# Lecture notes: how a nanobody meets a DUF4143 domain-containing protein

The target is a DUF4143 domain-containing protein from the Bacteroidota/Chlorobiota group, and the binder is a nanobody.

Target sequence: MLENIKKSEVLKNLLISLALQIGGEVTYHELSNRLGINKLTVQKYIDLLEQSFIIFRLYSFSRNLRNELTKSVKIYFFDCGIRNSLIQNYNPLDIRQDKGMLWENFCVAERIKYLHNSGKKVNSYFWRTYDQKEVDYIEQASGKISGYEFKYSKDANEKAVEIFKSTYNAEIKVVSKESYEEFLMGEV

Starting nanobody: QVQLVESGGGVVQPGRSLRLSCAASGSTLVILGMGWYRQAPGKQRELVASIRYSGSRPNYADSVKGRFTISRDNSKNTMYLQMNSLKPEDTAVYYCYAVVLELSDNDKLENEQYWGQGTQVTVSS

Here is the predicted structure of the unmutated complex.
């Protein structure tokens, strides 16, 4: 009983930490240090949360460049309402980048649900290099690689986009409030 | 370890309104949903209304549809039941109810159920 109360508090603190950095990249080592708990325990609890459909992970896509970051994950919530409830006491004013991260989480979560419900066999990732080039979301299916950027205000990282396109011979689309429905239900 | 505290019950005349509150406190991982049950003397406990913690699809018993509204305060762990056009047959003890995701002894996440002490609603002329 007391041991389970302590475990539940640790798991809750992990979940709050993930909610505060929604859509952000993190390593298990970083979470371990932030929370003061063993890295294997972090991995176990993240597995439990994913198995319960509270969160899901995207891993970094890496095939061709040695400077591609491969140890971090992006963690999203399947239900943004649950995420918001976890941090409701931490939101004094929300005119920050939080809207962009919530937008990204909504788009990715709804796309993942659509793909699962449609029975499509697609591997989903993000892409990041050590020199901070980034593409938000990658899909790979049957040798085809497609990239996506989620922009609340339509700003895109042109250099990262061009490097990814040339490296993988891939297209990148920007997903905005005006185009998101095409993304959510689009062809693989 | 969730504690549920109901308030807002009382004695009212038919046709009047009451608003029940249920405040959730204590340590929990995630509240998945909350709701209200009621039990009149000599009857079984029955569902009145329920809401998922996301707040997007309330469920109501047929006997209260259109008269009762369940809602949640997004900034608090508090649930409300607005009861309009009250009838004598609404007389009952109203219990708050929550479904919570908790970590079990076997390191599994399981649904657990918590109940409040109840608050009396009496509708009489």
């Amino acid at each position: 009983m007391l041991e389970n109360i302590k475990k539940s508090e640790v798991l809750k603190n992990l979940l709050i930490s993930l909610a505060l950095q929604i859509g952000g990249e993190v390593t298990y080592h970083e979470l371990s240090n932030r929370l003061g708990i063993n890295k294997l325990t972090v991995q176990k609890y993240i597995d439990l949360l994913e198995q319960s459909f509270i969160i899901f992970r995207l891993y970094s896509f890496s095939r061709n460049l040695r400077n591609e970051l491969t140890k971090s994950v992006k963690i999203y919530f399947f239900d943004c309402g649950i995420r918001n409830s976890l941090i409701q006491n931490y939101n004094p004013l929300d005119i920050r980048q939080d809207k962009g991260m919530l937008w990204e989480n909504f788009c990715v979560a709804e796309r993942i649900k659509y793909l699962h419900n449609s029975g499509k066999k697609v591997n989903s990732y993000f892409w990041r290099t050590y020199d901070q080039k980034e593409v938000d979301y990658i899909e790979q299916a049957s040798g085809k690689i497609s990239g996506y950027e989620f922009k609340y205000s339509k700003d895109a990282n042109e250099k990262a986009v061009e490097i990814f396109k040339s490296t993988y011979n891939a297209e990148i689309k920007v997903v905005s409030k005006e185009s998101y429905e095409e993304f959510l239900m689009g062809e693989v | 370890q969730v504690q549920l505290v109901e308030s807002g019950g009382g004695v009212v005349q038919p046709g009047r309104s009451l608003r029940l509150s249920c405040a959730a406190s204590g340590s929990t991982l995630v509240i998945l949903g909350m709701g209200w049950y009621r039990q009149a003397p000599g009857k079984q406990r029955e569902l009145v209304a329920s809401i998922r913690y996301s707040g997007s699809r309330p469920n109501y018993a047929d006997s209260v549809k259109g008269r009762f509204t369940i809602s949640r305060d997004n900034s608090k762990n508090t649930m409300y039941l607005q009861m309009n056009s009250l009838k004598p047959e609404d007389t009952a003890v109203y219990y708050c109810y929550a479904v919570v995701l908790e970590l079990s002894d076997n390191d599994k996440l399981e649904n657990e159920q918590y109940w409040g002490q109840g608050t009396q609603v009496t509708v009489s002329s």

Nothing here has been measured in a laboratory: the structures and the outcomes alike are computed. Residues are numbered sequentially along each chain.

## CDR3 against the target's helices

The first step makes two mutations in the binder's CDR3, aspartate 105 to glycine and leucine 109 to isoleucine. The pair is predicted to improve binding over the starting design, so it becomes the reference. In the start, binder Asp105 hydrogen-bonds to target Asn4; Gly105 has no side chain to do this and only grazes that residue. Leu109 lies against target Leu48, Leu49 and Ser52, while Ile109 rests on Leu48, Ser52 and Ile54. Isoleucine is as large and as hydrophobic as leucine, which probably lets it keep a greasy contact here. The gain belongs to the pair, since neither mutation is tested alone.

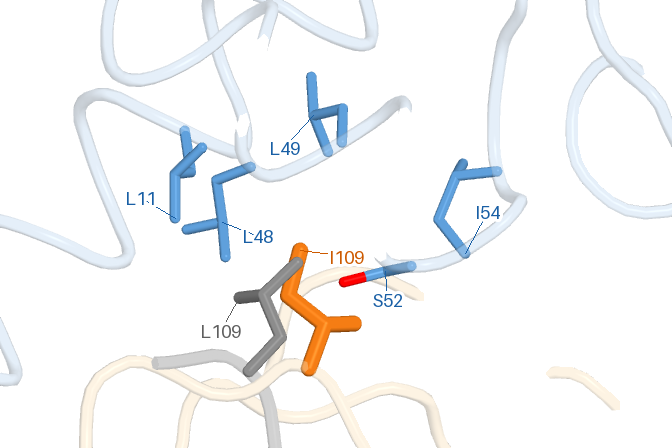
Leucine 109 to isoleucine, with the old side chain in gray, the new one in orange and target residues Leu11, Leu48, Leu49, Ser52 and Ile54 in blue. Only one of the repeated predictions is pictured each time, with dashes for its possible hydrogen bonds; the text counts only contacts that most of the models share.

## CDR2 and the end of CDR3

The next step combines tyrosine 53 to isoleucine, in CDR2, with asparagine 111 to arginine, near the end of CDR3. By the model, this version is more likely to bind than the reference, and it takes over that role. Tyr53 sits against target Gln88, a polar residue. Ile53 instead reaches target Gly81, Ile82 and Ser85, and its hydrophobic side chain plausibly suits Ile82 in particular. Position 111 has no steady contact with the target before or after, so the contacts point towards residue 53 without proving that it earns the gain.

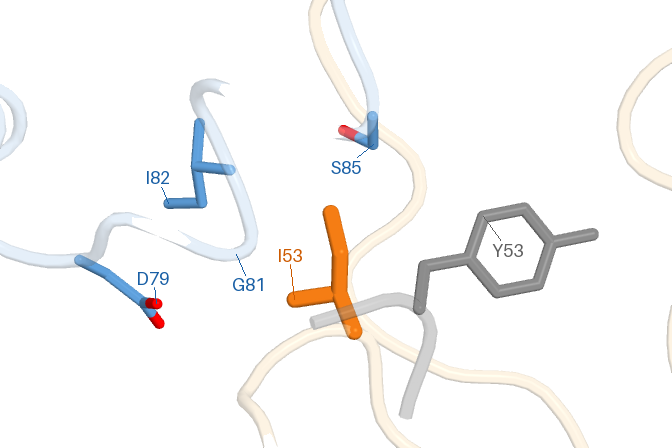
Tyrosine 53 to isoleucine, with the old binder laid onto the new pose and target residues Asp79, Gly81, Ile82 and Ser85 drawn.

## The leucines of CDR1 and CDR3, and their neighbors

Now leucine 32 in CDR1 becomes alanine, and lysine 108 in CDR3 becomes aspartate. The predicted effect is strongly negative, and the reference stays. In the reference, Leu32 covers target Ile82, while Lys108 makes only marginal contact with target Leu48. The model offers no dependable placement for the variant, so its new contacts cannot be read. Alanine is much smaller than leucine and would probably cover less of Ile82, but the charge reversal at 108 may also contribute.

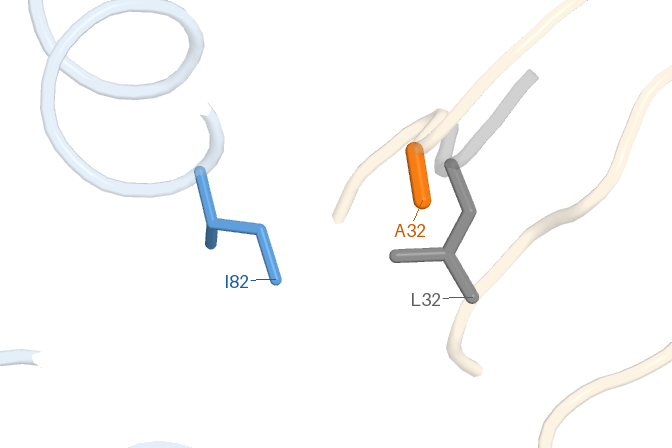
Leucine 32 to alanine, with target residue Ile82 drawn.

The following step changes two CDR3 residues, leucine 101 to tryptophan and aspartate 107 to tyrosine. It scores far below the reference, which is kept. Leu101 normally lies on target Ile54, and Asp107 forms salt bridges with target Lys7 and Lys44. Once again the variant's pose is too uncertain to interpret. Both replacements are bulkier than the residues they replace, so crowding is a possible cause, though the test cannot say at which position.

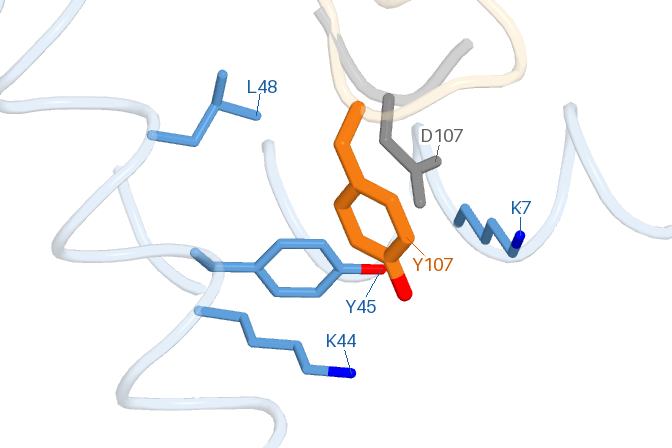
Aspartate 107 to tyrosine, with target residues Lys7, Lys44, Tyr45 and Leu48 drawn.

Position 32 returns with leucine to phenylalanine, alongside glycine 105 to alanine. Binding is predicted to be severely impaired, and the reference is unchanged. Yet the listed contacts hardly move: Phe32 still covers target Ile82, as Leu32 does, and Ala105 touches target Asn4 as lightly as Gly105. The contacts therefore do not explain the drop. The lesson is that keeping a contact partner does not guarantee keeping the predicted binding.

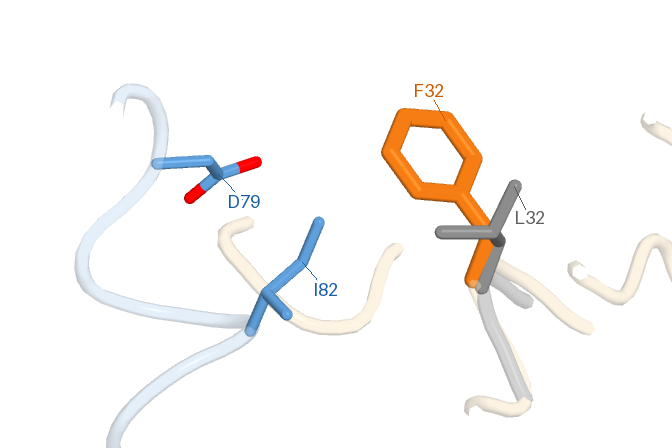
Leucine 32 to phenylalanine, with target residues Asp79 and Ile82 drawn.

In the next step leucine 32 becomes tryptophan and leucine 103, in CDR3, becomes tyrosine. The pair is predicted to be highly deleterious, so it is not carried forward. In the reference, Leu32 meets target Ile82, and Leu103 nestles against target Lys7, Ser8 and Leu11. No trustworthy pose emerges for the variant. Both new side chains are larger aromatics, and the space available to the two leucines may not accommodate them. Which one does more harm remains open.

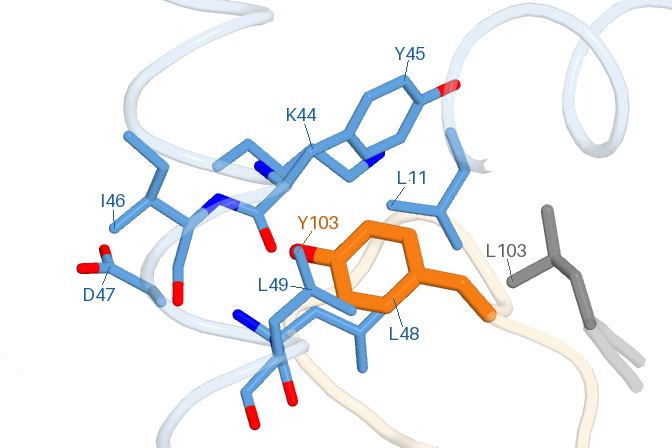
Leucine 103 to tyrosine, with the variant laid onto the earlier design's pose and target residues Leu11, Lys44, Tyr45, Ile46, Asp47, Leu48 and Leu49 drawn.

Two adjacent CDR3 mutations follow, serine 104 to glycine and glycine 105 to threonine. Their combined effect is predicted to be about neutral, and the reference stays in place. Residues 104 and 105 both skim target Asn4, before and after the change. Elsewhere in the binder, Leu103 loses its contact with target Leu11, and Asp107 no longer lies along target Lys44. With so little contact at the mutated positions themselves, there is probably little for either side chain to gain or lose.

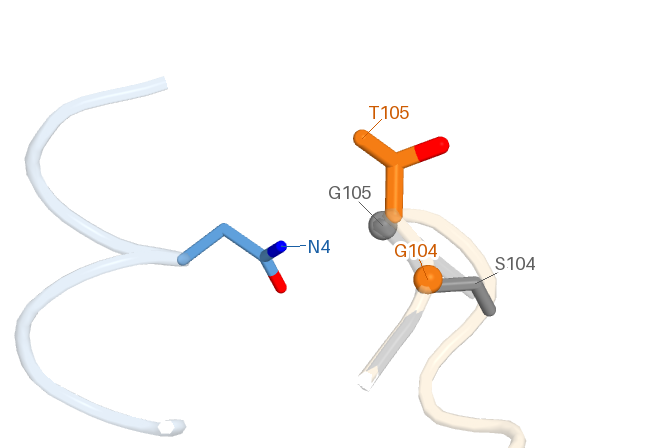
Serine 104 to glycine and glycine 105 to threonine, with target residue Asn4 drawn.

## Residue 109 and its partners

This step pairs isoleucine 53 to valine, in CDR2, with isoleucine 109 to threonine, in CDR3. The variant is far less likely to bind than the reference, by the model, and is set aside. In the reference, Ile109 is surrounded by target Leu11, Leu48, Leu49, Ser52 and Ile54, while Ile53 covers Gly81, Ile82 and Ser85. The variant's own contacts cannot be assigned with confidence. Threonine brings a polar hydroxyl to a mostly hydrophobic setting, a likely handicap, but valine's slightly smaller side chain is not cleared of blame.

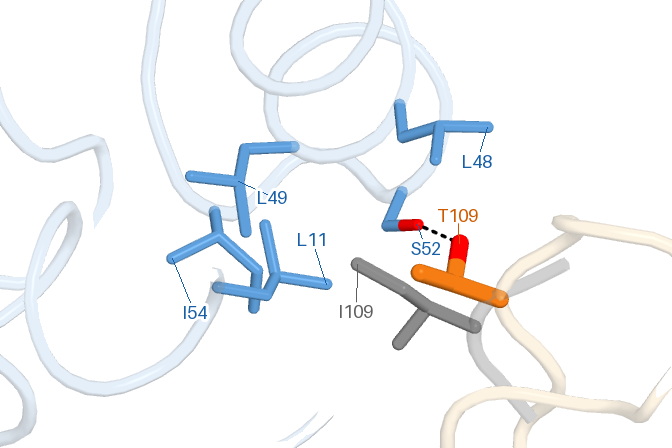
Isoleucine 109 to threonine, with target residues Leu11, Leu48, Leu49, Ser52 and Ile54 drawn.

Next come leucine 29 to valine, in CDR1, and isoleucine 109 to tyrosine. The predicted effect is negative and large; the reference holds. Leu29 lies on target Leu11 and Lys12, so both mutated residues share Leu11 as a neighbor. The model does not settle on a reliable arrangement for the variant. Tyrosine is bigger than isoleucine and carries a polar hydroxyl, either of which could fit poorly among the target's leucines. Valine 29, being shorter than leucine, may add to the loss.

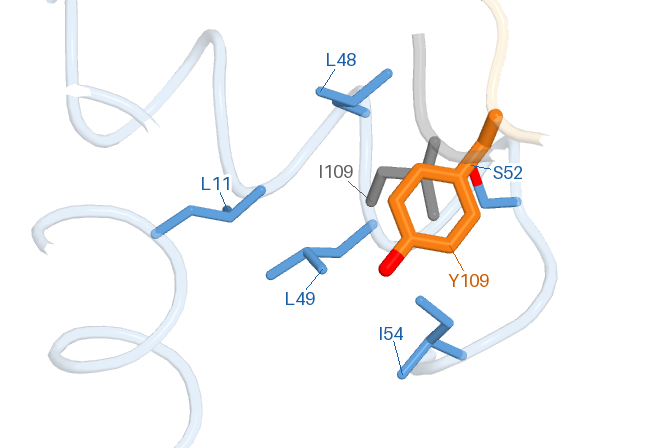
Isoleucine 109 to tyrosine, with the variant laid onto the earlier design's pose and target residues Leu11, Leu48, Leu49, Ser52 and Ile54 drawn.

Isoleucine 53 to threonine is then combined with isoleucine 109 to tryptophan. This version falls far below the reference in the predictions and is dropped. The two isoleucines have the same target neighbors as before: Gly81, Ile82 and Ser85 for residue 53, and the Leu11, Leu48, Leu49, Ser52 and Ile54 group for residue 109. The modelled pose is again too doubtful to compare. Tryptophan is hydrophobic but much larger than isoleucine, so size may be the obstacle at 109, while threonine makes position 53 more polar.

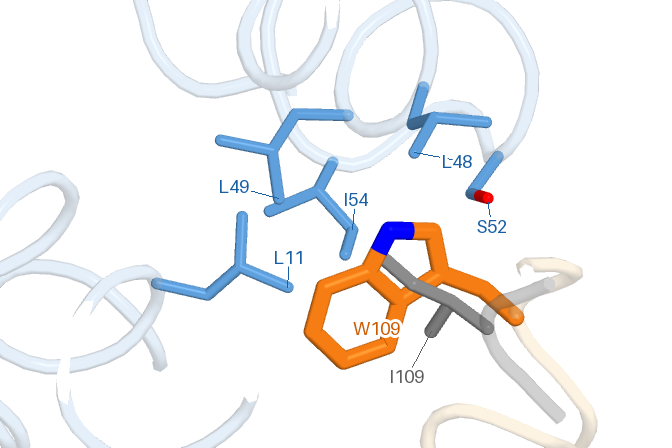
Isoleucine 109 to tryptophan, with target residues Leu11, Leu48, Leu49, Ser52 and Ile54 drawn.

Here leucine 101 becomes serine and isoleucine 109 becomes methionine. The model predicts much weaker binding, and the reference survives. Leu101 and Ile109 both touch target Ile54, so the step alters two sides of one hydrophobic contact area. No firm pose is available for the variant. Serine is small and polar, and probably cannot replace leucine's contact with Ile54. Methionine is still hydrophobic, so its share of the loss is harder to judge.

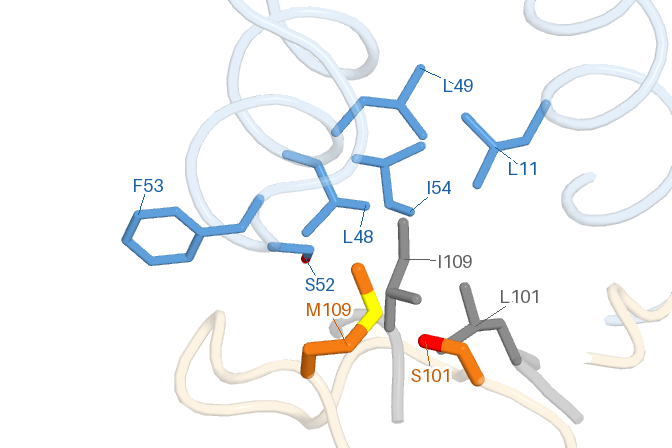
Isoleucine 109 to methionine and leucine 101 to serine, with the variant laid onto the earlier design's pose and target residues Leu11, Leu48, Leu49, Ser52, Phe53 and Ile54 drawn.

## The CDR1 tip

The CDR1 mutation leucine 29 to methionine is joined by glycine 105 to proline in CDR3. Together they are predicted to be strongly deleterious, leaving the reference as it was. Leu29 rests on target Leu11 and Lys12; Met29 retains only Leu11. Pro105 still just brushes target Asn4. Other contacts disappear too: the backbone hydrogen bond from Thr28 to Lys12, Val30 against Ile82, and Ile53 against Gly81. Proline restricts the backbone, which may disturb CDR3, but the pair does not separate that effect from the change at 29.

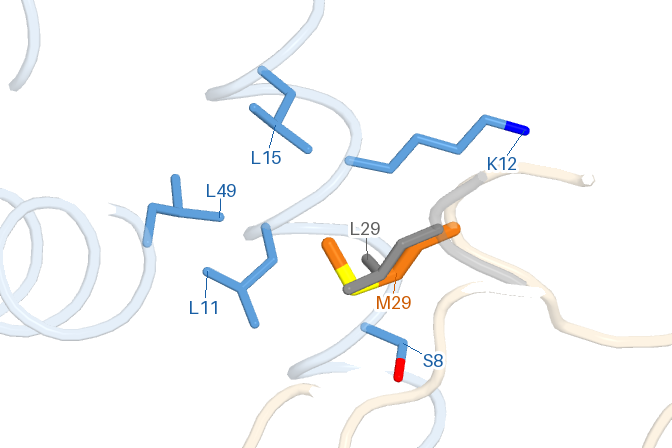
Leucine 29 to methionine, with target residues Ser8, Leu11, Lys12, Leu15 and Leu49 drawn.

Two neighboring CDR1 mutations come next, leucine 29 to isoleucine and valine 30 to isoleucine. They leave predicted binding about level with the reference, which is retained. Ile29 keeps target Leu11 and Lys12 and adds Ser8. Ile30 keeps Leu86 but gives up Ile82. Among the wider changes, Arg111 gains a hydrogen bond to the backbone of target Ser52, while Thr28 loses its backbone hydrogen bond to Lys12. Both replacements remain hydrophobic and similar in size, which probably explains why they are tolerated.

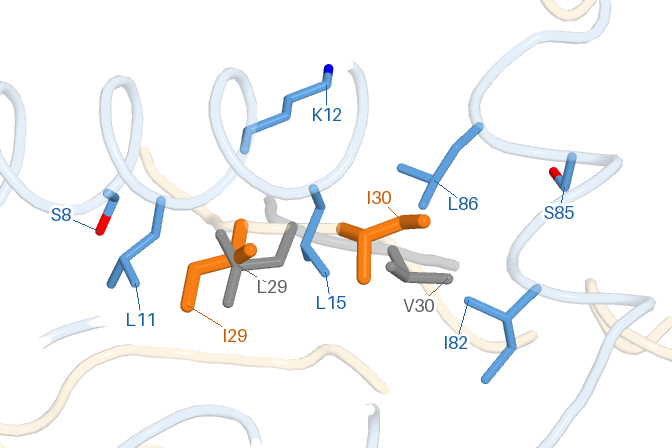
Leucine 29 to isoleucine and valine 30 to isoleucine, with target residues Ser8, Leu11, Lys12, Leu15, Ile82, Ser85 and Leu86 drawn.

## The CDR2 turn and the charged stretch of CDR3

Glycine 55 to aspartate, in CDR2, is tested with aspartate 107 to glycine, in CDR3. The combination is predicted to be beneficial and becomes the new reference. Asp107 gives up its salt bridges with target Lys7 and Lys44, and Gly107 only grazes Leu48. Asp55, like Gly55, has no steady target contact. Leu29 gains Ser8 and Leu15, and Val30 gains Ser85, but the Thr28 hydrogen bond, the Val30 contact with Ile82 and the Ile53 contact with Gly81 are lost. The contacts do not clearly explain the improvement. They do suggest that the two salt bridges are not essential, and that losing those three other contacts need not be harmful.

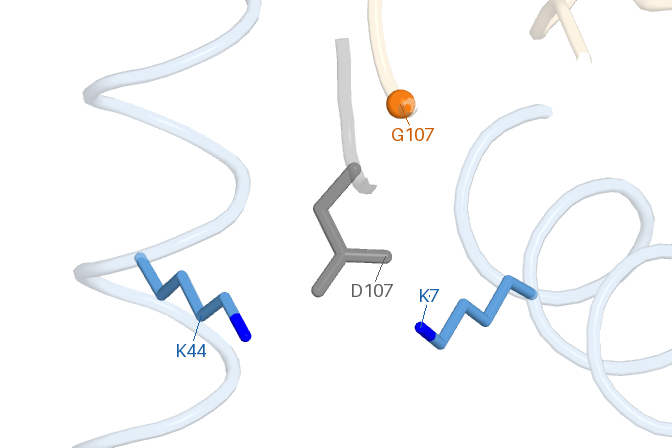
Aspartate 107 to glycine, with target residues Lys7 and Lys44 drawn.

The CDR2 mutation serine 54 to alanine is paired with glutamate 112 to glycine in CDR3. Predicted binding is essentially unchanged, so the reference is kept. Ser54 touches target Gly81 and makes a backbone hydrogen bond to Ser85. Ala54 does both and adds a backbone hydrogen bond to Gln88. Because these bonds come from the backbone, losing the serine hydroxyl probably matters little. Residue 112 has no steady contact in either form.

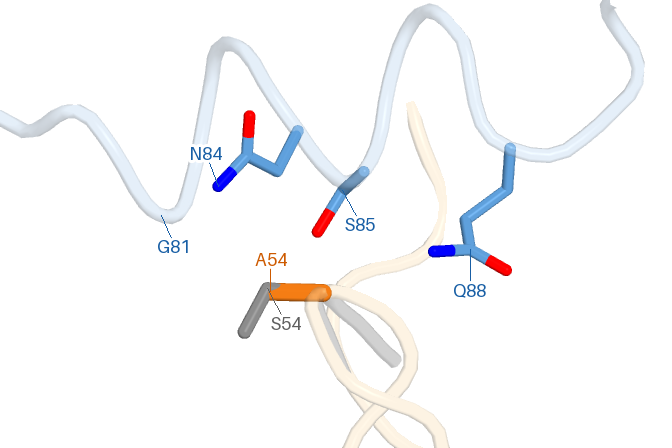
Serine 54 to alanine, with target residues Gly81, Asn84, Ser85 and Gln88 drawn.

## The assembled interface

The best design overall is the one carrying Ile53, Asp55, Gly105, Gly107, Ile109 and Arg111.

Final nanobody: QVQLVESGGGVVQPGRSLRLSCAASGSTLVILGMGWYRQAPGKQRELVASIRISDSRPNYADSVKGRFTISRDNSKNTMYLQMNSLKPEDTAVYYCYAVVLELSGNGKIEREQYWGQGTQVTVSS

It is predicted to be far more likely to bind than the starting design, with moderate confidence in the modelled interface. Ile109 lies among target Leu48, Leu49, Ser52 and Ile54, and Leu101 bridges Ile54 and Ile82. Arg111, without a steady contact when it first appears, now forms a salt bridge with target Asp79.

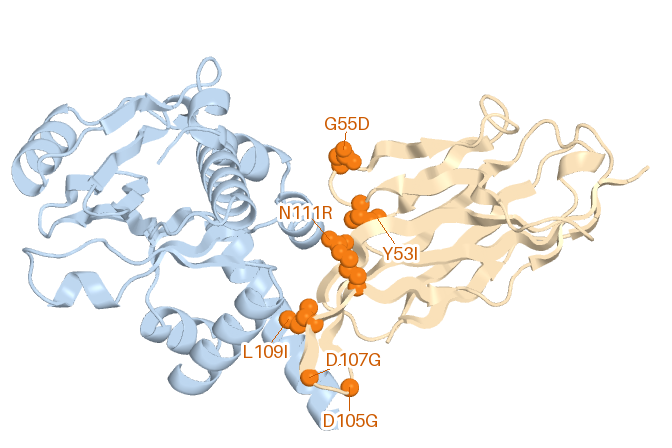
The whole final complex, with the target in pale blue, the binder in pale orange and the side chains that differ from the start as orange spheres.

## What this target wants from a binder

The predictions favor a hydrophobic core built from CDR1 and CDR3, with CDR2 at its side. Position 109 favors isoleucine, facing the target's Leu48, Leu49 and Ile54. Threonine, tyrosine, tryptophan and methionine there all appear in strongly unfavorable pairs, though each has a partner that may share the blame.

Leucine is the safest choice at 32, 101 and 103. Alanine, phenylalanine and tryptophan at 32, tryptophan and serine at 101, and tyrosine at 103 all occur in pairs with large predicted losses. At 53, isoleucine is favored over the original tyrosine, with valine and threonine both under suspicion. Position 29 accepts leucine or isoleucine, and 30 accepts valine or isoleucine; valine or methionine at 29 is a risk.

Polar and charged groups appear to matter less in the middle of this interface. The hydrogen bond from Asp105 and the salt bridges from Asp107 can both go in designs that improve, whereas Arg111 is a reasonable choice near target Asp79. Position 54 works with serine or alanine. Glycine at 105 is a sound default: threonine appears in a neutral pair, while alanine and proline appear in poor ones. What to avoid, then, is polarity or excess bulk at the hydrophobic positions, remembering that paired mutations leave individual blame uncertain.